The target is a tyrosine-specific protein phosphatase domain-containing protein from the Bacillus cereus group.

Target sequence: MELIILSQEQAIHFRPVKGNKTVLIRIHDPNEIVKTPVFEELFDDIVHLTFHDVVPKEYLPSNIKYFELSHADRVISFVNDYIDAHTIVIHCHAGISRSPALAIGIAWIIKNDYLQNKILESGKYIPNPHVLNVMAEALGVRETKKNIISKYREVEVDLDKQDIEIEF

Starting binder sequence: GPSPAAQKFFLTWYRVVRDDFGLDPYAVLESDDEELHRRVIAASVEEFARRRGERAAEKMAAYLDERGVRGSMDWLRRVYRAF

Predicted complex (target, then binder):
């Protein structure tokens, strides 16, 4: 199984490979006007989730939609229904926070630590830690994954320290 | 796309807004709250220093100041649109 993390704009223009069973997970902002993918009919299935890219704090606005266990259960069910898929495409708006976190959660569903580590160590993503926590809770792996979740920020820090020359 | 330096600072800013301030980065990009903007930029420069060292953070702060970033959201909005 291949996991492809895209921005919304990239996902709208993504063409599934003929003969590869390909499903799409779409993460939307609340109140977003949803755009139809150009090659929508070429996906074998599409699931939609809507939640803000927010990490809960002690005080929060009442209008925020957080990633919840019900969202995680929908993702687990969708992935289990398509465990034979060649490709799962996951997108959010920028493709840097919510969708990489969900992709790591999918790596946990399929028990693929190489995919998990590839996403965490790429230097391209800042996975939303709340999405990671809720996925870990839904899968009953919170204790096993707690060190990975707490370290997501430090993994990127280590990679940044290796690159001391910055082009301005 | 944005330059590597712009990308690295933007990701630092995004993380600070999301994780440290507990705010929606999209809402902050659309906000007119200049005091919040200045506070988040200051916190982001400090986080950049923690990640890459004080010398890199001083260069980044100068880079941002040359572009008026502390006084306006415009640069952050342009970097975001370039993703």
């Amino acid at each position: 199984m291949e996991l492809i993390i895209l921005s919304q704009e990239q996902a709208i223009h993504f063409r599934p490979v003929k003969g590869n069973k390909t499903v799409l997970i779409r993460i939307h902002d609340p109140n977003e006007i949803v755009k139809t993918p150009v090659f929508e009919e070429l996906f074998d299935d599409i699931v939609h989730l809507t939640f803000h890219d927010v990490v809960p704090k002690e005080y929060l606005p009442s209008n925020i939609k957080y990633f919840e266990l019900s969202h995680a259960d929908r993702v687990i069910s969708f992935v289990n229904d398509y465990i034979d898929a060649h490709t799962i495409v996951i997108h959010c708006h920028a493709g840097i926070s919510r969708s990489p976190a969900l992709a790591i959660g999918i790596a946990w569903i399929i028990k693929n630590d190489y995919l998990q580590n590839k996403i965490l160590e790429s230097g391209k993503y800042i996975p939303n830690p709340h999405v990671l926590n809720v996925m870990a809770e839904a899968l009953g792996v919170r204790e096993t994954k707690k060190n990975i979740i707490s370290k997501y920020r430090e993994v990127e820090v280590d990679l940044d320290k290796q690159d001391i020359e910055i082009e301005f | 796309g944005p330059s590597p330096a712009a990308q690295k600072f933007f990701l630092t800013w995004y993380r600070v807004v999301r994780d440290d301030f507990g705010l929606d980065p999209y809402a902050v990009l659309e906000s007119d709250d200049e005091e919040l903007h200045r506070r988040v930029i200051a916190a982001s420069v400090e986080e950049f220093a923690r990640r890459r060292g004080e010398r890199a953070a001083e260069k980044m702060a100068a880079y941002l100041d040359e572009r008026g970033v502390r006084g306006s959201m415009d640069w952050l909005r342009r970097v975001y649109r370039a993703f």

All structures and binding outcomes here were computed rather than measured, so experiments might show otherwise.

## Variant 1: Y14M and D19E

Y14M with D19E was predicted to weaken binding greatly. The binder's Tyr14 had hydrogen-bonded to target Asp53 and rested against Ile96, Ser97 and Ile126, while Asp19 bonded through its backbone to target Lys57. The variant had no reliable placement. Methionine lacks both ring and hydroxyl, a plausible cause, though Glu19 may have contributed.

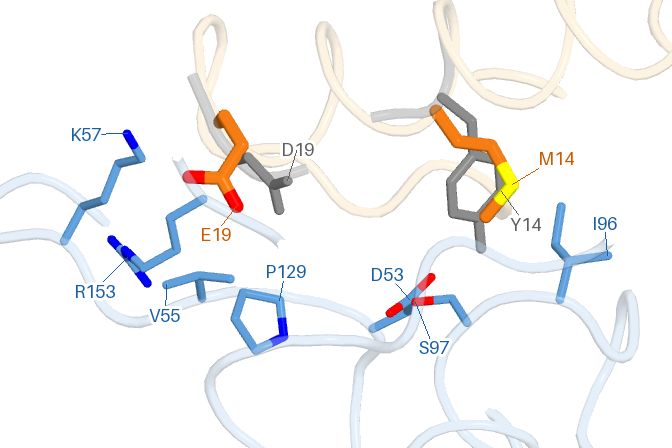
Y14M and D19E near target Asp53, Lys57 and Ile96, with old side chains gray, new ones orange and target residues blue. Only one of the repeated predictions is pictured each time, with dashes for its possible hydrogen bonds; a bond that most other predictions lack is treated as absent in the text.

## Variant 2: D19Q and F48V

The D19Q, F48V form was modelled to grip the target less tightly. Gln19 kept the backbone bond and reached target Pro129, but Val48 lost the phenylalanine's contact with target Ile166. The binder's Arg52 and Tyr63 also let go of target Ile166 and Phe168, suggesting a looser hold on the target's C-terminal tail.

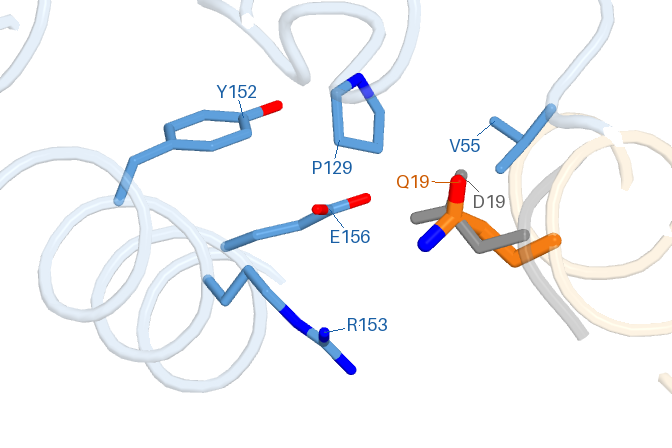
D19Q beside target Val55, Pro129 and Arg153.

## Variant 3: R18N and R51Y

The computed verdict on R18N with R51Y was sharply reduced binding. The binder's Arg18 had lain against target Asp53, Val55 and Asn128, hydrogen-bonding to Ser97 and the Ile126 backbone. Arg51 had formed salt bridges with target Glu156 and Asp160. No dependable pose remained, perhaps because asparagine is too short to stand in for Arg18, or because tyrosine lacks the charge of Arg51.

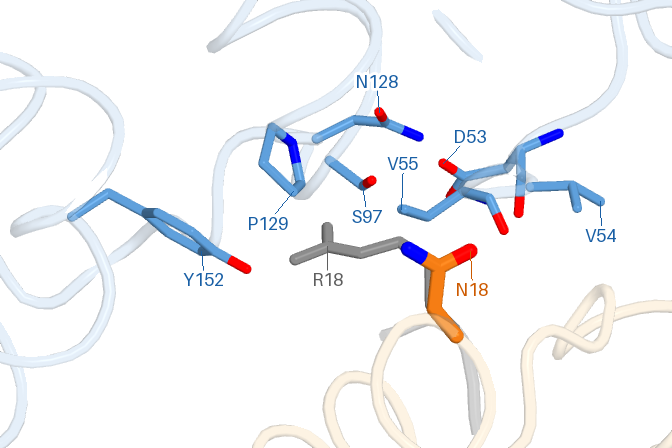
R18N, laid onto the earlier design's pose, near target Asp53, Ser97 and Asn128.

## Variant 4: P25D and Y26F

With P25D and Y26F, predicted affinity declined from the best design so far. Binder position 25 only grazed the target, before and after. Phe26 stayed against target His93 but exchanged Asp29 for Ala94, and the binder's Tyr14 lost its packing against Asp53. Removing a hydroxyl and adding a negative charge may have suited this acidic neighborhood poorly.

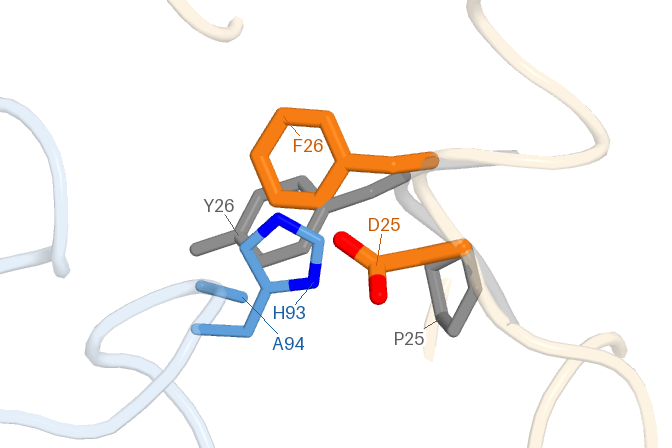
Y26F and P25D near target His93 and Ala94, with the old binder laid onto the new pose.

## Variant 5: E47R and R52V

E47R with R52V yielded a binder expected to grip about as firmly as before. Arg47 merely brushed target Arg153. Val52 gave up the arginine's salt bridges to target Asp160 and Asp163 and settled against Leu159. The pose shifted, bringing the binder's Pro2 and Ser3 onto the target's tail, which may have offset the losses. The starting design stayed in place.

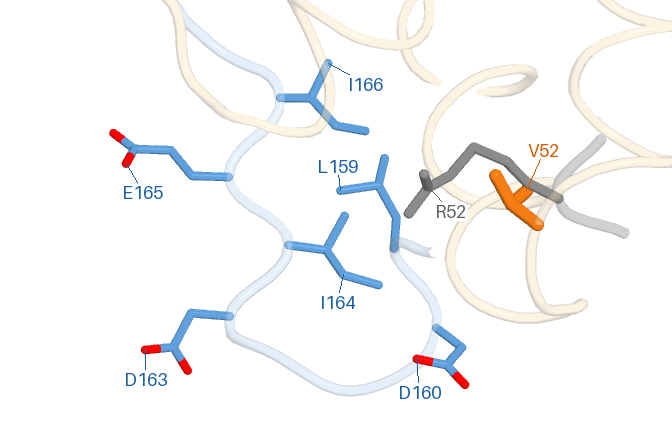
R52V among target Leu159, Asp160 and Asp163.

## Variant 6: D19I and R50Y

D19I with R50Y was predicted to weaken binding severely. No credible pose emerged, although the binder's Arg50 had only skimmed target Val157 and Lys161. Isoleucine could in principle keep Asp19's backbone bond, so the contacts do not explain the result.

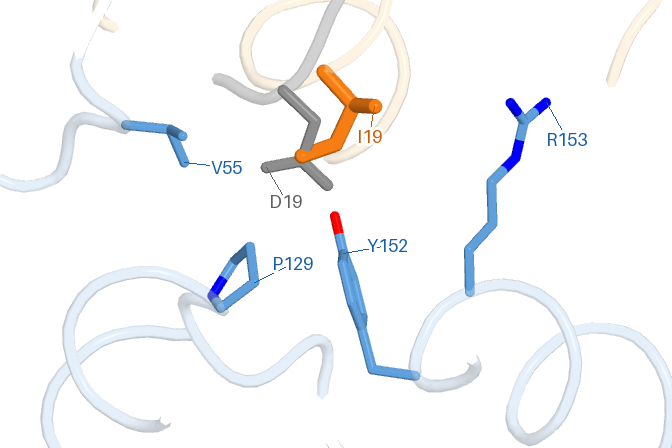
D19I near target Val55, Pro129 and Arg153.

## Variant 7: D19V and D20S

The D19V, D20S form was modelled to grip far less tightly, and could not be placed with confidence. The binder's Asp20 had formed a salt bridge with target Arg153, which serine cannot do. Removing both neighboring acids probably left that arginine without a partner.

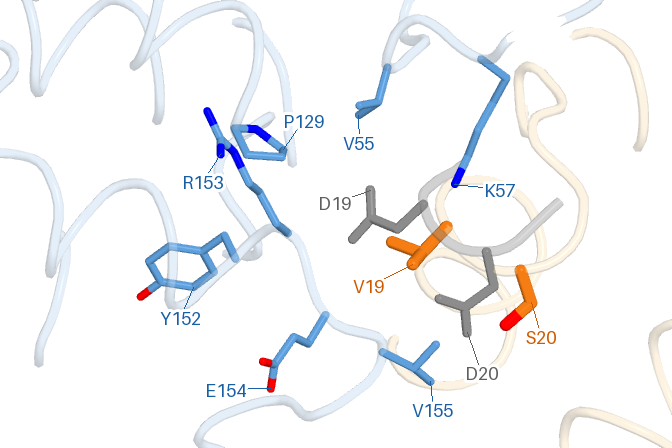
D19V and D20S near target Lys57, Pro129 and Arg153.

## Variant 8: Y14R and Y63F

The computed verdict on Y14R with Y63F was greatly reduced binding, with no trustworthy pose. Phenylalanine retains the ring that the binder's Tyr63 had set against target Phe168, so suspicion fell on position 14. Arginine, like methionine earlier, probably could not replace an aromatic ring against target Ile96 and Ile126.

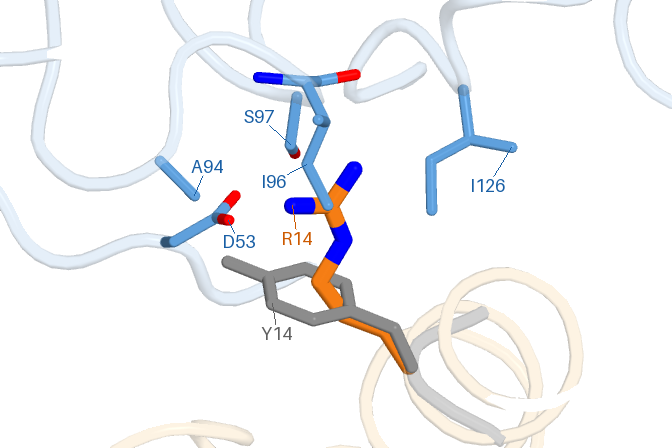
Y14R, laid onto the earlier design's pose, near target Asp53, Ile96 and Ile126.

## Variant 9: R52V and F83Y

With R52V and F83Y, predicted affinity improved over the best design so far. Val52 again met target Leu159 in a shifted pose, and the binder's Ser3 hydrogen-bonded to the backbone of target Glu165 and Glu167. Tyr83 lay against target Ile96, where phenylalanine had made no lasting contact. Since R52V had been neutral alongside E47R, Tyr83 may have mattered, but neither was tested alone. Both replacements were carried forward.

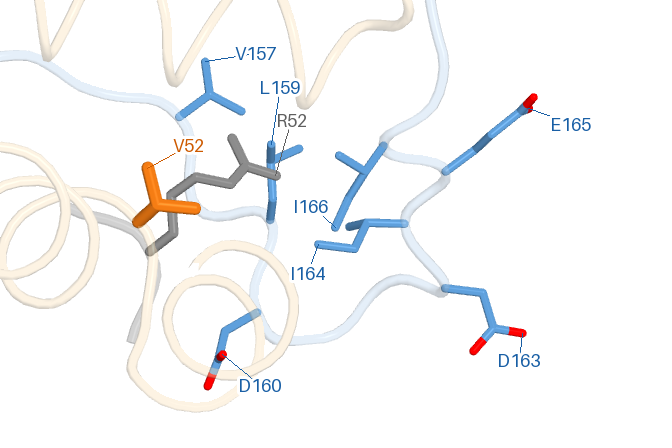
R52V beside target Val157, Leu159 and Asp160.

## Variant 10: A5G and R18P

A5G with R18P yielded a binder expected to grip much less firmly, and its placement was uncertain. Glycine removed the methyl that the binder's Ala5 had set against target Ile164 and Ile166, and proline removed Arg18's hydrogen-bonding side chain. Both residues also tend to destabilize helices, so the first helix itself may have suffered.

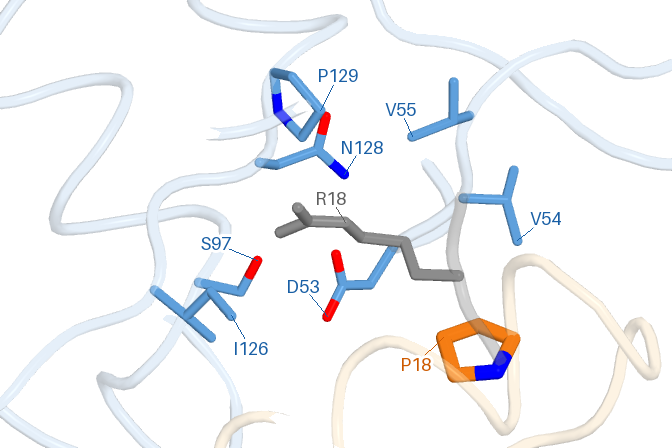
R18P near target Asp53, Ser97 and Ile126.

## Variant 11: R15Y and V52I

R15Y with V52I was predicted to weaken binding markedly. The binder's Arg15 had rested on target Ile126, whereas Tyr15 only grazed Ile126 and Tyr152. Ile52 kept the contact with target Leu159. These modest changes do not account for so large a drop.

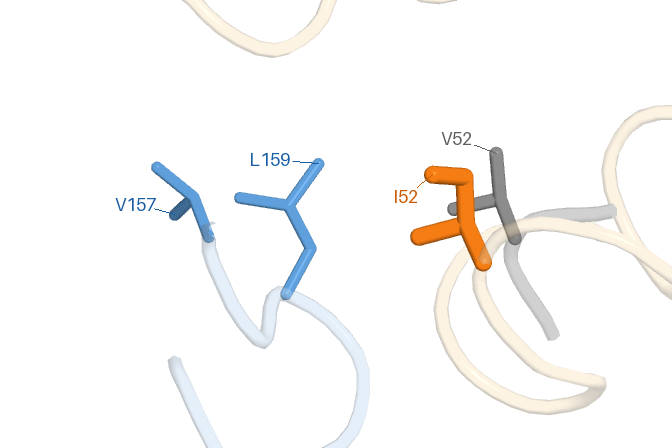
V52I beside target Val157 and Leu159.

## Variant 12: K8A and Y26R

The K8A, Y26R form was modelled to grip far more tightly. Where Tyr26 had simply leaned on target His93, Arg26 added a hydrogen bond to it and a salt bridge to Asp29. Ala8 fitted against target Val157, whereas lysine had hardly reached Glu156, and the binder's Lys59 gained a bond to the target's Ile164 backbone. Charge pairing and a closer fit could both have helped, and both replacements were carried forward.

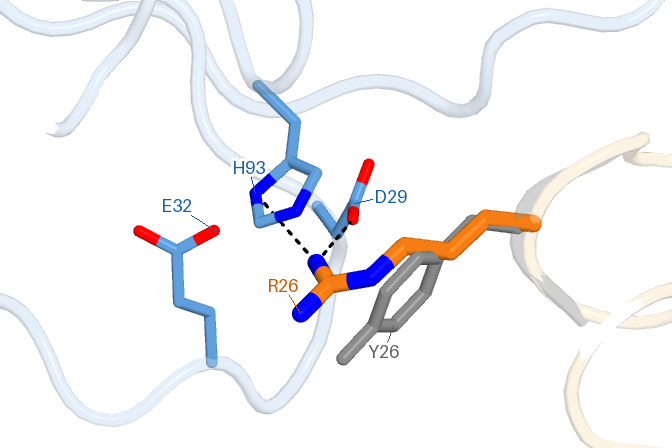
Y26R near target Asp29, Glu32 and His93.

## Variant 13: R51I and Y63Q

The computed verdict on R51I with Y63Q was essentially unchanged binding. Ile51 lost the arginine's hydrogen bonds to the backbone of target Arg153 and Val155. Gln63 gained bonds to the backbone of target Ile164 and Ile166, possibly compensating. The pair was not kept.

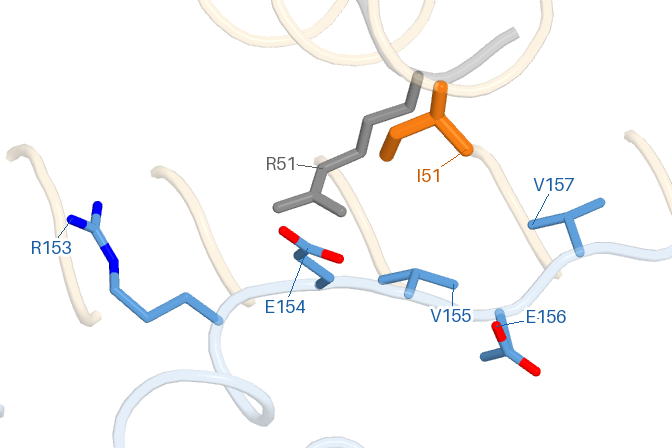
R51I near target Arg153, Val155 and Val157.

## Variant 14: L11M and R55Q

With L11M and R55Q, predicted affinity stayed close to the best design so far. Met11 remained against target Ile126 and traded Ile96 for Lys124, suggesting that either hydrophobic side chain could serve. Gln55, like the arginine, scarcely touched target Asp160. Neither was retained.

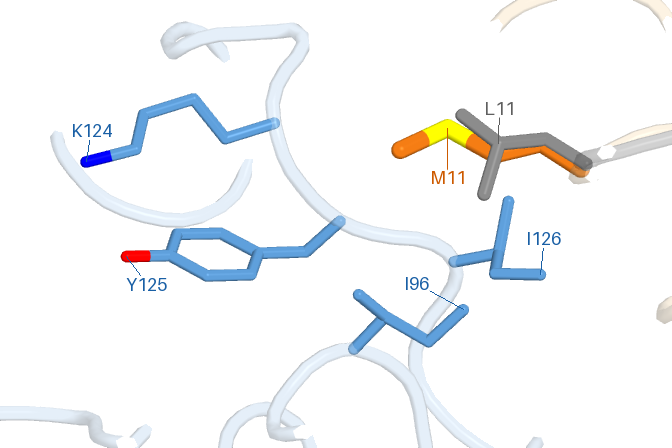
L11M among target Ile96, Lys124 and Ile126.

## Variant 15: A5V and K59P

A5V with K59P yielded a binder expected to grip about as firmly. Val5 met target Val157 instead of Ile164 and Ile166, and Pro59 lost the lysine's bond to the Ile164 backbone. The binder's Ser3 also shed bonds to the tail, so these links appeared dispensable. The pair was set aside.

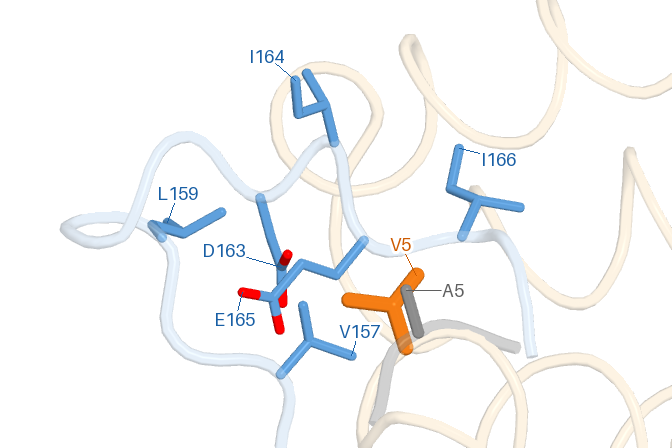
A5V near target Val157, Ile164 and Ile166.

## Variant 16: S3E and R15A

S3E with R15A was predicted to leave binding roughly unchanged. Glu3 lost the serine's bonds to the tail backbone and sat against the like-charged target Glu167. Ala15 nestled against target Ile126 and Arg153, and the binder's Glu47 gained a salt bridge to Arg153. Gains and losses may have cancelled, and the pair was not adopted.

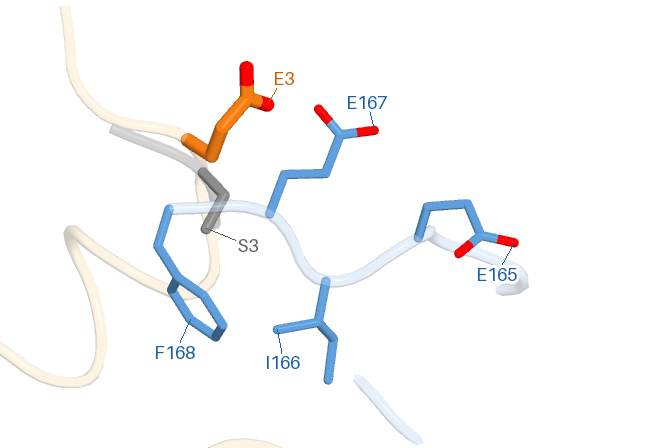
S3E beside target Glu165, Ile166 and Glu167.

## Variant 17: F48Y and R67K

The F48Y, R67K form was modelled to grip about as tightly. Tyr48 only brushed target Leu159, against which phenylalanine had packed, and binder position 67 had no stable contact either way. The binder's Arg26 lost its hydrogen bond to target His93 without evident cost. Neither replacement was kept.

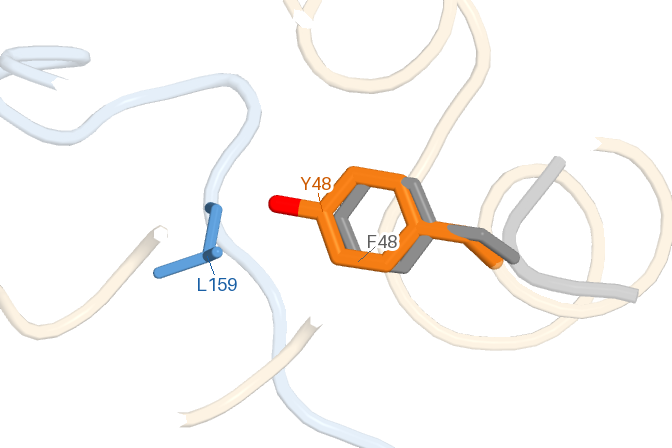
F48Y beside target Leu159.

## Variant 18: R18S and K59L

The computed verdict on R18S with K59L was drastically reduced binding, with no reliable pose. Binder position 59 had already tolerated proline, which pointed to Arg18. Serine, like asparagine and proline, presumably could not span the gap to target Ser97 and the Ile126 backbone.

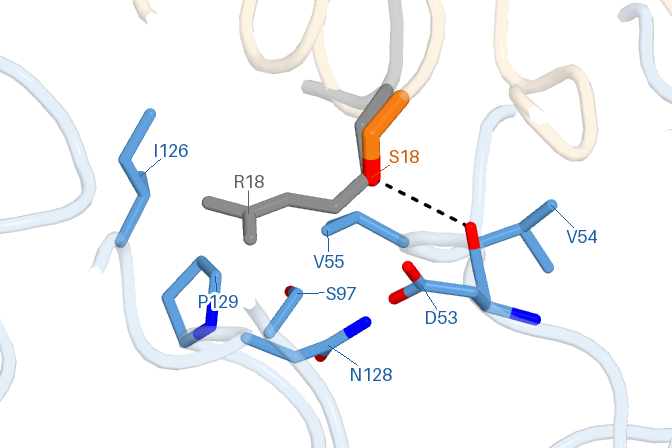
R18S near target Asp53, Ser97 and Ile126.

## What the predictions favor

The best design overall was variant 12, carrying K8A, Y26R, R52V and F83Y, with a confidently modelled interface and far stronger predicted binding than the start.

Final binder sequence: GPSPAAQAFFLTWYRVVRDDFGLDPRAVLESDDEELHRRVIAASVEEFARRVGERAAEKMAAYLDERGVRGSMDWLRRVYRAY

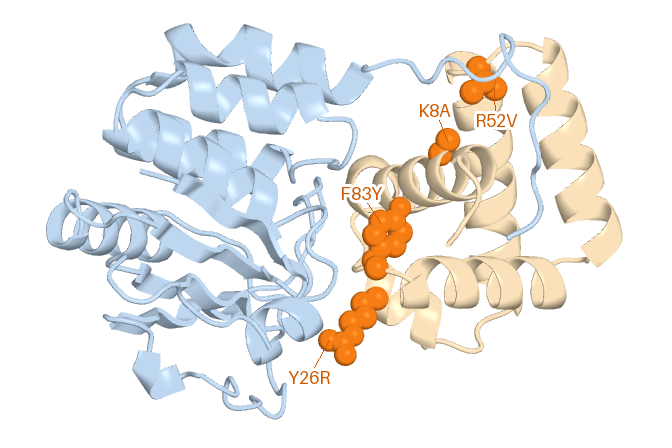
The final complex, with the target pale blue, the binder pale orange and side chains that differ from the start as orange spheres.

The predictions favor a first helix that presents Tyr14 and Arg18 to target Asp53, Ser97 and Ile126, pairing an aromatic ring with a long hydrogen-bond donor. Next to them, acidic Asp19 and Asp20 complement target Arg153. Every variant altering one of these binder positions fared worse, although each carried a second replacement.

Around this core, the models favor arginine at binder position 26 facing target Asp29 and His93, tyrosine at 83 against Ile96, and a hydrophobic side chain at 11 against Ile126. Compact nonpolar residues, Ala8 and Val52, suit target Val157 and Leu159. Contacts with the target's tail, including those of binder positions 3, 5, 59 and 63, appear more interchangeable.

The predictions argue against losing the ring at binder position 14, shortening Arg18 or stripping the acids from 19 and 20, and more tentatively against combining an acid at 25 with phenylalanine at 26, or bulkier residues at 15 and 52.